Interviewer: How does an antibody cover a patch of hydrophobic helices while also accommodating the arginines around it? That is the problem posed by this site on a PilT domain protein from Thermoproteota.

The target sequence is: MSRRGLRLLLDTSFLLPVLGFETSQRVMRALPRLAGHELYYSEISLLEALWKIVKVLRGRPAGDIQRVVEGVQAIRDSMSHAPMTAEAVEQAIRMYMMGHRDMVDNLLYSIALANNLTLLTIDDSLVEFIRRHKLPEEHITTPEEL

The starting Fv is: VH: EVKLEESGGGLVQPGGSMKLSCAASGFNSRNFVIDWVRQSPEKGLEWVAEILRFFFYIAIHYAESVKGRFTVSRDDSKSSVYLQMNSLRAEDTGIYYCSGRILEYWGQGTLVTVSA VL: QVVLTQSPGIMSASPGEKVTITCSASSSVRGIYWFQQKPGTSPKLWIYSTSNLASGVPARFRGSGSGTSYSLTISRMEAEDAATYYCQQDFYEPLTFGGGTKLEIK

A model of the two together, with the target as the first chain:
């Protein structure tokens, strides 16, 4: 049962708009639905977002870098941090052994589980994997279910 | 805690202008969405415009029927959203609501009548 | 844009009667919202994401459906349920509403 006022751990795709960068239409259309929820971030998602951003910033003025720095500060000031725990690492490895090969996704879901959060993702294959293997579904959601 | 109050409606002639206000409190200033929705007997409920703020990302969208004639703006210091309506037509007549969190919270509405 | 067609436009039901209101979408959507409106008041969110009751909504209400076909059901009609009900989608831009179903008590 989806409820309003969730504690959402944002996957990488949802951090890009926070930093001022557009991404897929599915993410951009969903942003209004995040209003009223408590937002969480992981350093894993920030790192992955930065890798994507540096590819866009190649050869750009230093002002564009300052925008990213200010965006990261806004994330740290306005969102709650979700720590990677030993329990999350173990669960992520077990998901890999069960056949889900994307370790970033495995860690994000497992961090959400360990911290009693709900991972917000557009990765339908991750959602299907969670359902098929009967892992806790209350810790993952899609923007359409918000 | 979330409160919305519309004001500024009234009678106006075709071709005229009017500015509606939405006083919105209890919203997160870095993460909010406000929608304008109008209601008339002929067309029922009709979405008009949306302003979204998500940290540095700001987007404003309009229904095709009002694009180019209506403008949404925000005054951060007053926690208010505005709908400037220009080149008004009889078809724009209706009760105008401001709504928050994608139609979860509604104000009481303000009546706009466009009549010669 | 996605057109939502509600049926019936108007209906009456006796106390205790089961009521079903339908909402048909011109394109497949991933969910429907329902609003209740009584005369002289604003719409109220009644059911969200197809099947979830908003806060304060009586358990006799149920939402269901998928794809292009959705419904709101009242298991046992009560006088306070007399109102106009609107379905709404937000999967495709722009947001669109159904034309409404006026539900009256006999």
């Amino acid at each position: 049962m989806s409820r309003r006022g969730l504690r959402l751990l944002l996957d990488t795709s949802f951090l890009l708009p926070v930093l001022g960068f557009e991404t897929s239409q599915r993410v951009m259309r969903a942003l209004p639905r995040l209003a009223g929820h408590e937002l969480y971030y992981s350093e894993i998602s920030l790192l992955e977002a930065l890798w994507k951003i540096v590819k866009v910033l190649r050869g750009r003025p230093a002002g564009d870098i300052q925008r990213v720095v200010e965006g990261v500060q806004a994330i740290r000031d306005s969102m709650s941090h979700a720590p990677m725990t030993a329990e999350a690492v173990e669960q992520a490895i077990r998901m890999y052994m069960m056949g889900h090969r994307d370790m970033v996704d495995n860690l994000l879901y497992s961090i959400a589980l360990a911290n009693n959060l709900t991972l917000l993702t557009i990765d339908d294959s991750l959602v299907e994997f969670i359902r098929r293997h009967k892992l806790p579904e209350e810790h993952i959601t899609t923007p359409e279910e918000l | 805690e979330v409160k919305l109050e519309e004001s500024g409606g009234g009678l106006v002639q075709p071709g005229g202008s009017m500015k509606l206000s939405c006083a919105a409190s209890g919203f997160n200033s870095r993460n909010f969405v406000i929608d304008w929705v109008r209601q008339s007997p002929e067309k029922g409920l009709e979405w008009v415009a949306e302003i979204l703020r998500f940290f540095f990302y700001i987007a404003i969208h309009y229904a095709e029927s009002v694009k180019g004639r209506f403008t949404v703006s925000r005054d951060d210091s007053k926690s208010s959203v505005y709908l400037q309506m220009n080149s008004l037509r009889a078809e724009d007549t209706g009760i105008y609501y401001c709504s928050g969190r994608i139609l979860e919270y509604w104000g009481q509405g303000t009546l706009v009548t466009v009549s010669a | 844009q996605v057109v939502l067609t509600q049926s019936p436009g108007i209906m009456s039901a006796s106390p205790g009667e089961k009521v079903t209101i339908t909402c048909s979408a011109s394109s497949s959507v991933r969910g429907i919202y329902w609003f209740q409106q009584k005369p002289g008041t604003s719409p109220k969110l009644w059911i969200y994401s197809t099947s979830n009751l908003a806060s304060g909504v009586p358990a006799r209400f149920r939402g269901s459906g998928s794809g292009t076909s959705y419904s709101l059901t009242i298991s046992r009609m009560e006088a306070e349920d007399a109102a106009t009900y609107y379905c709404q989608q937000d999967f495709y831009e722009p947001l669109t509403f159904g034309g409404g179903t006026k539900l009256e008590i006999k």

Designer: Every structure and outcome here is computed, with no binding measurements behind it. Numbering is sequential along each chain. Antibody residues carry HC or LC, for heavy or light chain, and unlabelled residues are the target's. Each variant is compared with the reference, the best design so far.

Interviewer: What does HC N31S do in CDR-H1?

Designer: It ranks far lower, with no reliable pose. The asparagine only grazes L34, A35 and L39, so its contacts don't explain a loss this large.

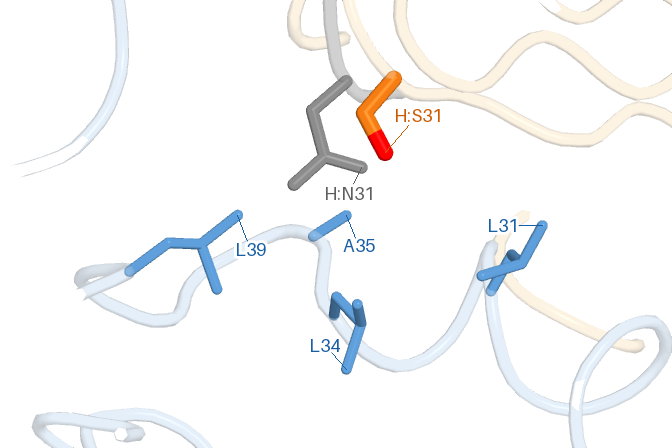
HC N31S beside L34, A35 and L39, with the old side chain gray, the new one orange and target residues blue. The close-ups each come from a single predicted structure, whose polar contacts are dashed; the text follows the consensus of the predictions, so the two can differ.

Interviewer: And HC L52I/F56I, in CDR-H2?

Designer: Predicted binding is much weaker. HC L52 rests on L31 and P32, and HC F56 on E70 and G71, but the variant cannot be placed with confidence. Either substitution could be responsible.

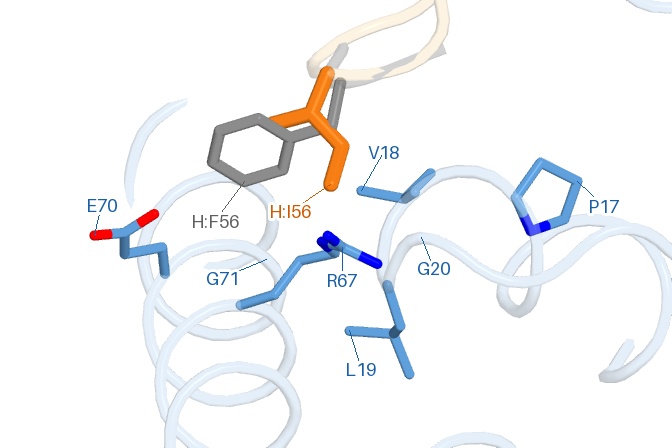
HC F56I with R67, E70 and G71.

Interviewer: How about HC F54I with LC D90Y?

Designer: A large predicted loss, with an uncertain pose. The pair removes a ring lying against P17, V18, L31 and L34, and a CDR-L3 salt bridge to R33. Their effects can't be separated.

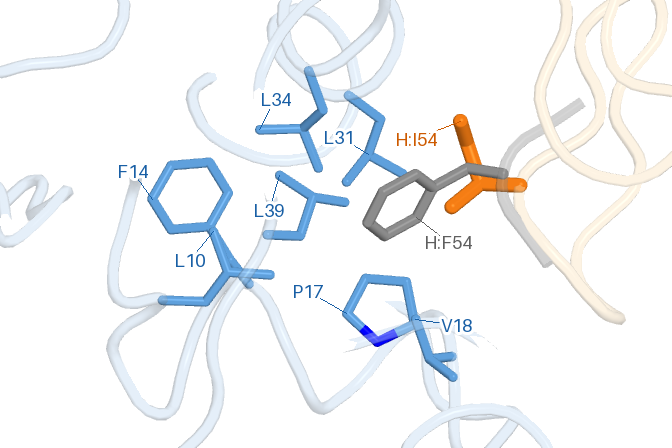
HC F54I among P17, V18, L31 and L34.

Interviewer: What about HC F54L alone?

Designer: It ranks higher and becomes the reference. Of the ring's partners, leucine keeps only L34. Meanwhile HC V33 reaches A35, and A74 passes from HC F55 to HC F56. Perhaps the smaller side chain lets the loops settle differently.

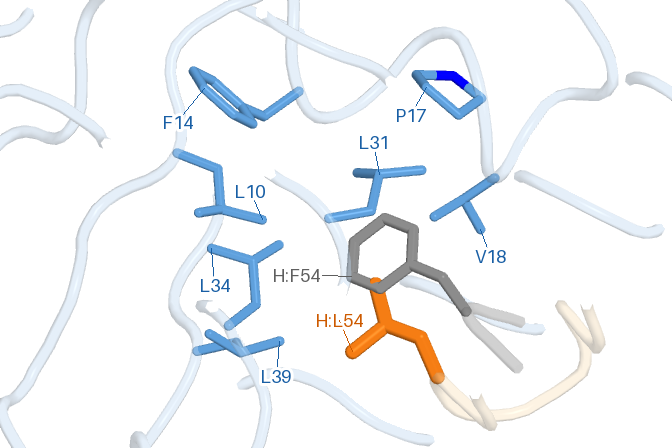
HC F54L with V18, L31 and L34.

Interviewer: Next door, HC F55K?

Designer: It is far inferior by the score, and no dependable pose emerges. The phenylalanine lies against L39, S78 and M79, a largely nonpolar surface that probably offers little compensation for burying a charge.

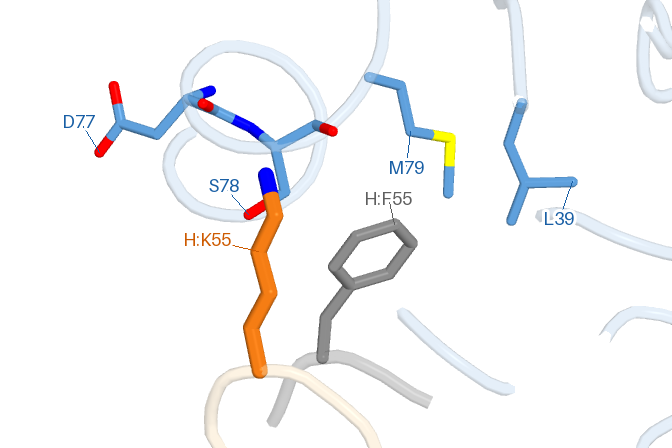
HC F55K near L39, S78 and M79, overlaid on the earlier design's pose.

Interviewer: Take HC L54V with LC S49G.

Designer: That is predicted to bind much more weakly, and its placement is uncertain. Valine may be too short to reach L34. In CDR-L2, glycine also removes a serine that hydrogen-bonds to the backbone of E144, E145 and L146, so the cause is ambiguous.

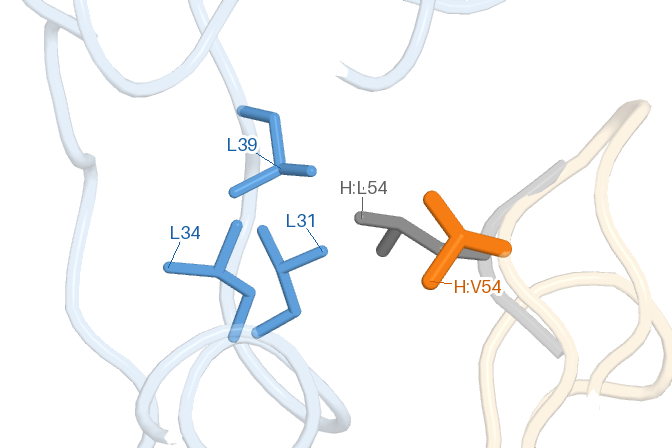
HC L54V near L31 and L34, overlaid on the earlier design's pose.

Interviewer: What happens with HC E50D?

Designer: It ranks far lower and has no trustworthy pose. The CDR-H2 glutamate forms a salt bridge with R29 and touches P32. Aspartate keeps the charge but is one methylene shorter, so reach may matter.

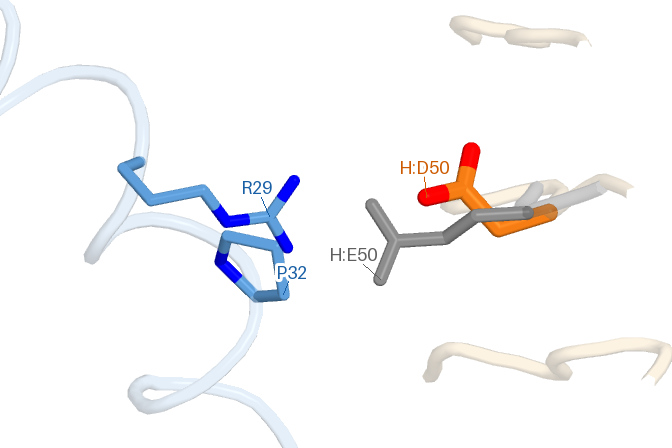
HC E50D beside R29 and P32, overlaid on the earlier design's pose.

Interviewer: And HC F55L with LC R30L?

Designer: Predicted binding is far weaker, leaving no pose to trust. The ring on L39, S78 and M79 goes, as does a CDR-L1 arginine that touches R26 and E144 and pairs with D124. Either change might account for it.

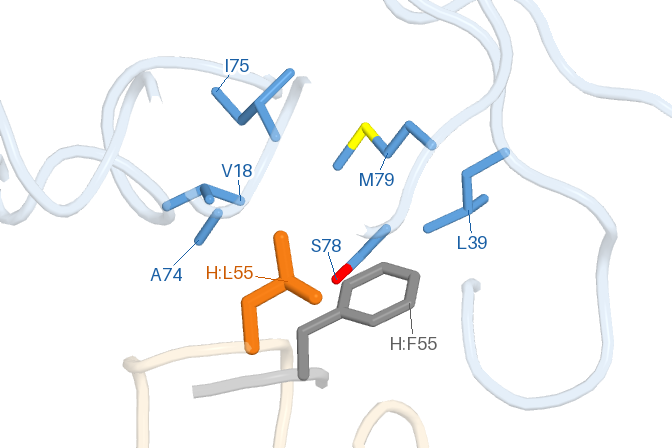
HC F55L with L39, S78 and M79.

Interviewer: How does HC R101K with LC R30K fare?

Designer: It is a large predicted loss, although both charges are preserved. In CDR-H3, the lysine replaces glancing contacts with a hydrogen bond to the R3 backbone. LC K30 keeps E144 but loses R26 and the D124 salt bridge. Arginine's broader charged group may matter at either position.

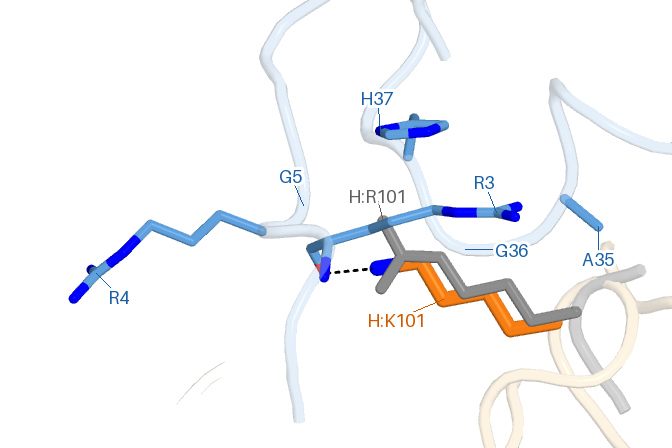
HC R101K near R3, R4 and A35.

Interviewer: What of HC V33F with LC Y48F?

Designer: The pair is far inferior by the score, with the pose unresolved. A ring may crowd P32 and A35, where the CDR-H1 valine sits. The framework tyrosine against R3 also loses its hydroxyl, so neither effect is isolated.

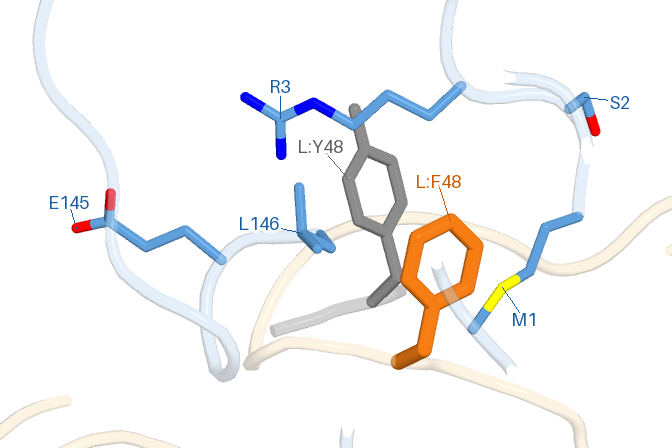
LC Y48F beside S2 and R3.

Interviewer: Suppose HC F56I is made by itself.

Designer: Predicted binding is much stronger, and this is the new reference. The ring touches just A74, whereas isoleucine lies along the helix against R67, E70 and A74, suggesting a better fit. HC Y57 also gains P17, and HC R101 bonds to the A35 backbone. This casts suspicion on HC L52I in the earlier pair, though that variant also still has HC F54.

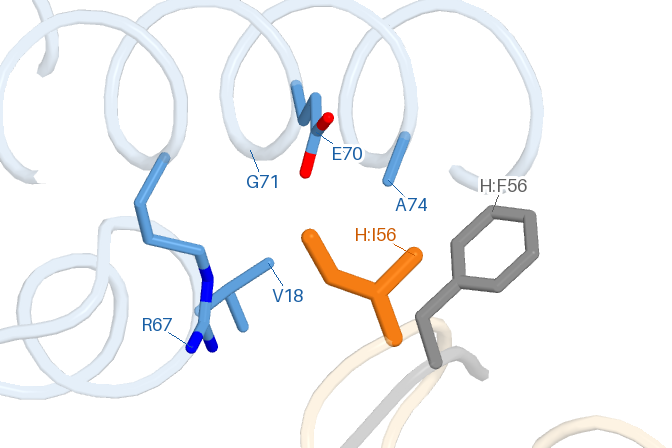
HC F56I with R67, E70 and A74.

Interviewer: And HC R30K, in CDR-H1?

Designer: It ranks about level, so arginine stays. Its hydrogen bond to S78 gives way to a faint contact, which suggests that bond contributes little.

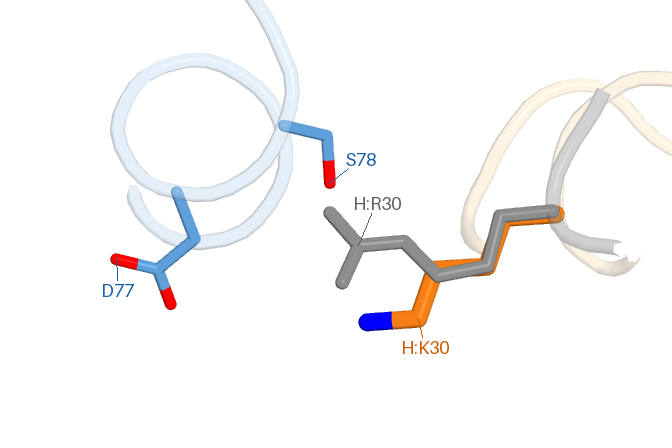
HC R30K beside D77 and S78.

Interviewer: What does LC Y48E do?

Designer: It is predicted to bind more weakly. Tyrosine lies against R3, but glutamate finds no lasting partner despite its complementary charge. The bonds from HC E50 to R29 and HC R101 to A35 disappear too. The ring's flat surface may suit this spot better than an acid.

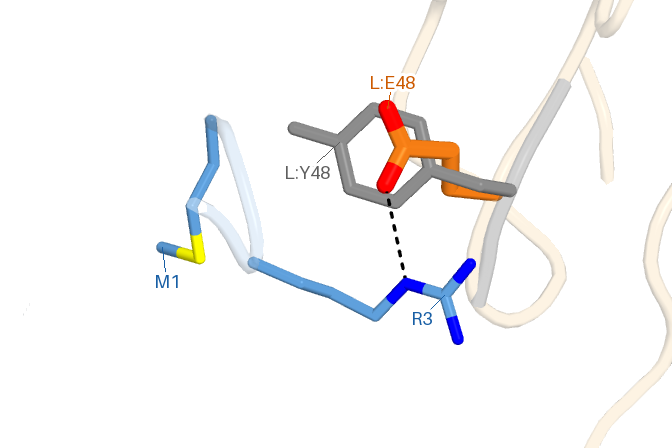
LC Y48E near M1 and R3, with the old binder overlaid on the new pose.

Interviewer: How about HC F55L with LC E93L?

Designer: That is a predicted gain, and both substitutions enter the reference. HC L55 leaves L39, keeps S78 and M79, and adds V18, A74 and I75, plausibly nestling deeper between the helices. In CDR-L3, LC L93 trades a salt bridge with R29 for packing against it. HC N31 also gains a bond to the L34 backbone, while LC R30 loses D124. Neither substitution can take sole credit, but leucine is evidently tolerated at HC 55 here.

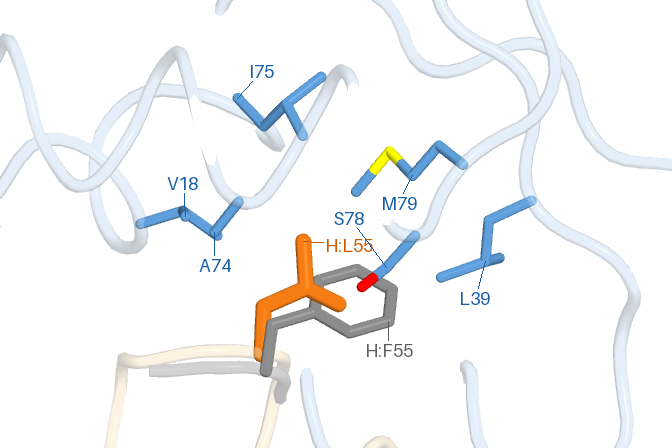
HC F55L among V18, A74, I75, S78 and M79.

Interviewer: And HC E50G with LC S49Q?

Designer: It ranks lower. Glycine gives up the R29 salt bridge, while glutamine keeps the backbone bond to L146 but drops the one to E144. LC D90 also loses its backbone bond to R29. Loosening either polar anchor could explain the result.

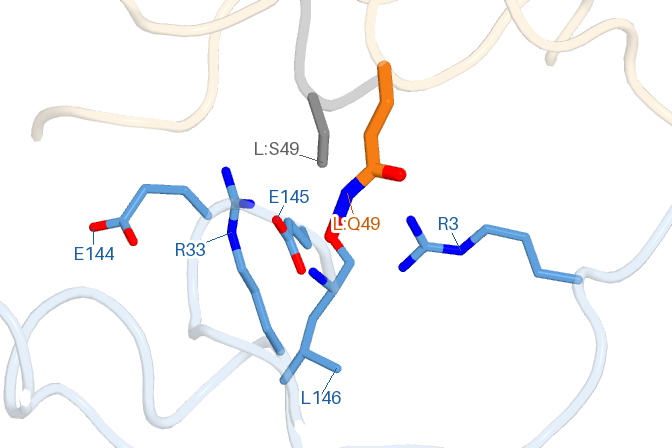
LC S49Q near E144, E145 and L146.

Interviewer: What about LC F91I, in CDR-L3?

Designer: Predicted binding is essentially unchanged, and the reference stands. Isoleucine keeps the backbone hydrogen bond to Q25 without the ring's packing on Q25 and R26, so that packing seems dispensable.

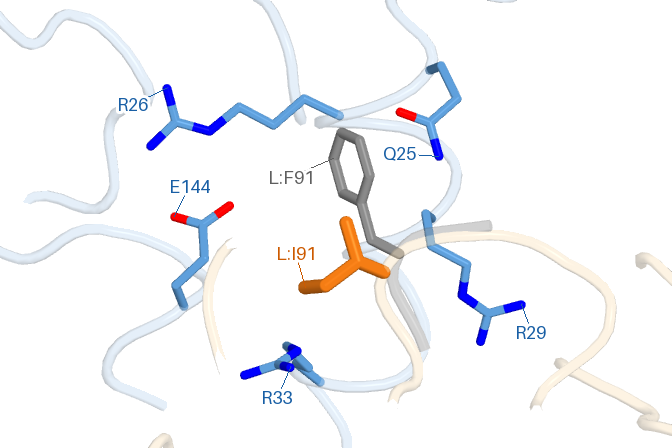
LC F91I beside Q25 and R26.

Interviewer: Which design is best overall?

Designer: The one carrying HC F54L/F55L/F56I and LC E93L. It ranks far above the start, with a confidently predicted interface.

Its sequences are: VH: EVKLEESGGGLVQPGGSMKLSCAASGFNSRNFVIDWVRQSPEKGLEWVAEILRLLIYIAIHYAESVKGRFTVSRDDSKSSVYLQMNSLRAEDTGIYYCSGRILEYWGQGTLVTVSA VL: QVVLTQSPGIMSASPGEKVTITCSASSSVRGIYWFQQKPGTSPKLWIYSTSNLASGVPARFRGSGSGTSYSLTISRMEAEDAATYYCQQDFYLPLTFGGGTKLEIK

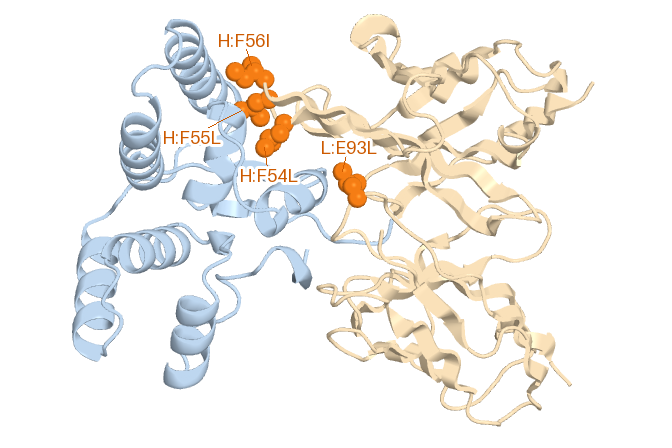
The whole final complex, with the target pale blue, the binder pale orange and side chains that differ from the start as orange spheres.

Interviewer: So what does this target want from a binder?

Designer: The predictions favor aliphatic side chains at the tip of CDR-H2: leucine at HC 54 against V18 and L34, isoleucine at HC 56 along the helix from R67 to A74, and, less certainly, leucine at HC 55 by I75 and M79. HC L52, HC Y57 and HC I102 extend that cover over L31 and P32.

Around this core, they favor keeping asparagine at HC 31, glutamate at HC 50 for R29, and tyrosine at LC 48 for R3. LC D90 pairs with R33, LC S49 holds the target's C-terminal backbone, and arginines remain at HC 101 and LC 30, though these are only changed in pairs. HC 30 and LC 91 look more forgiving.

The predictions argue against a lysine at HC 55, a shorter acid at HC 50, and assuming that any acid near an arginine will pair with it. Beta-branched residues at HC 52 or HC 54 and bulk at HC 33 also warrant caution, on the weaker evidence of paired substitutions.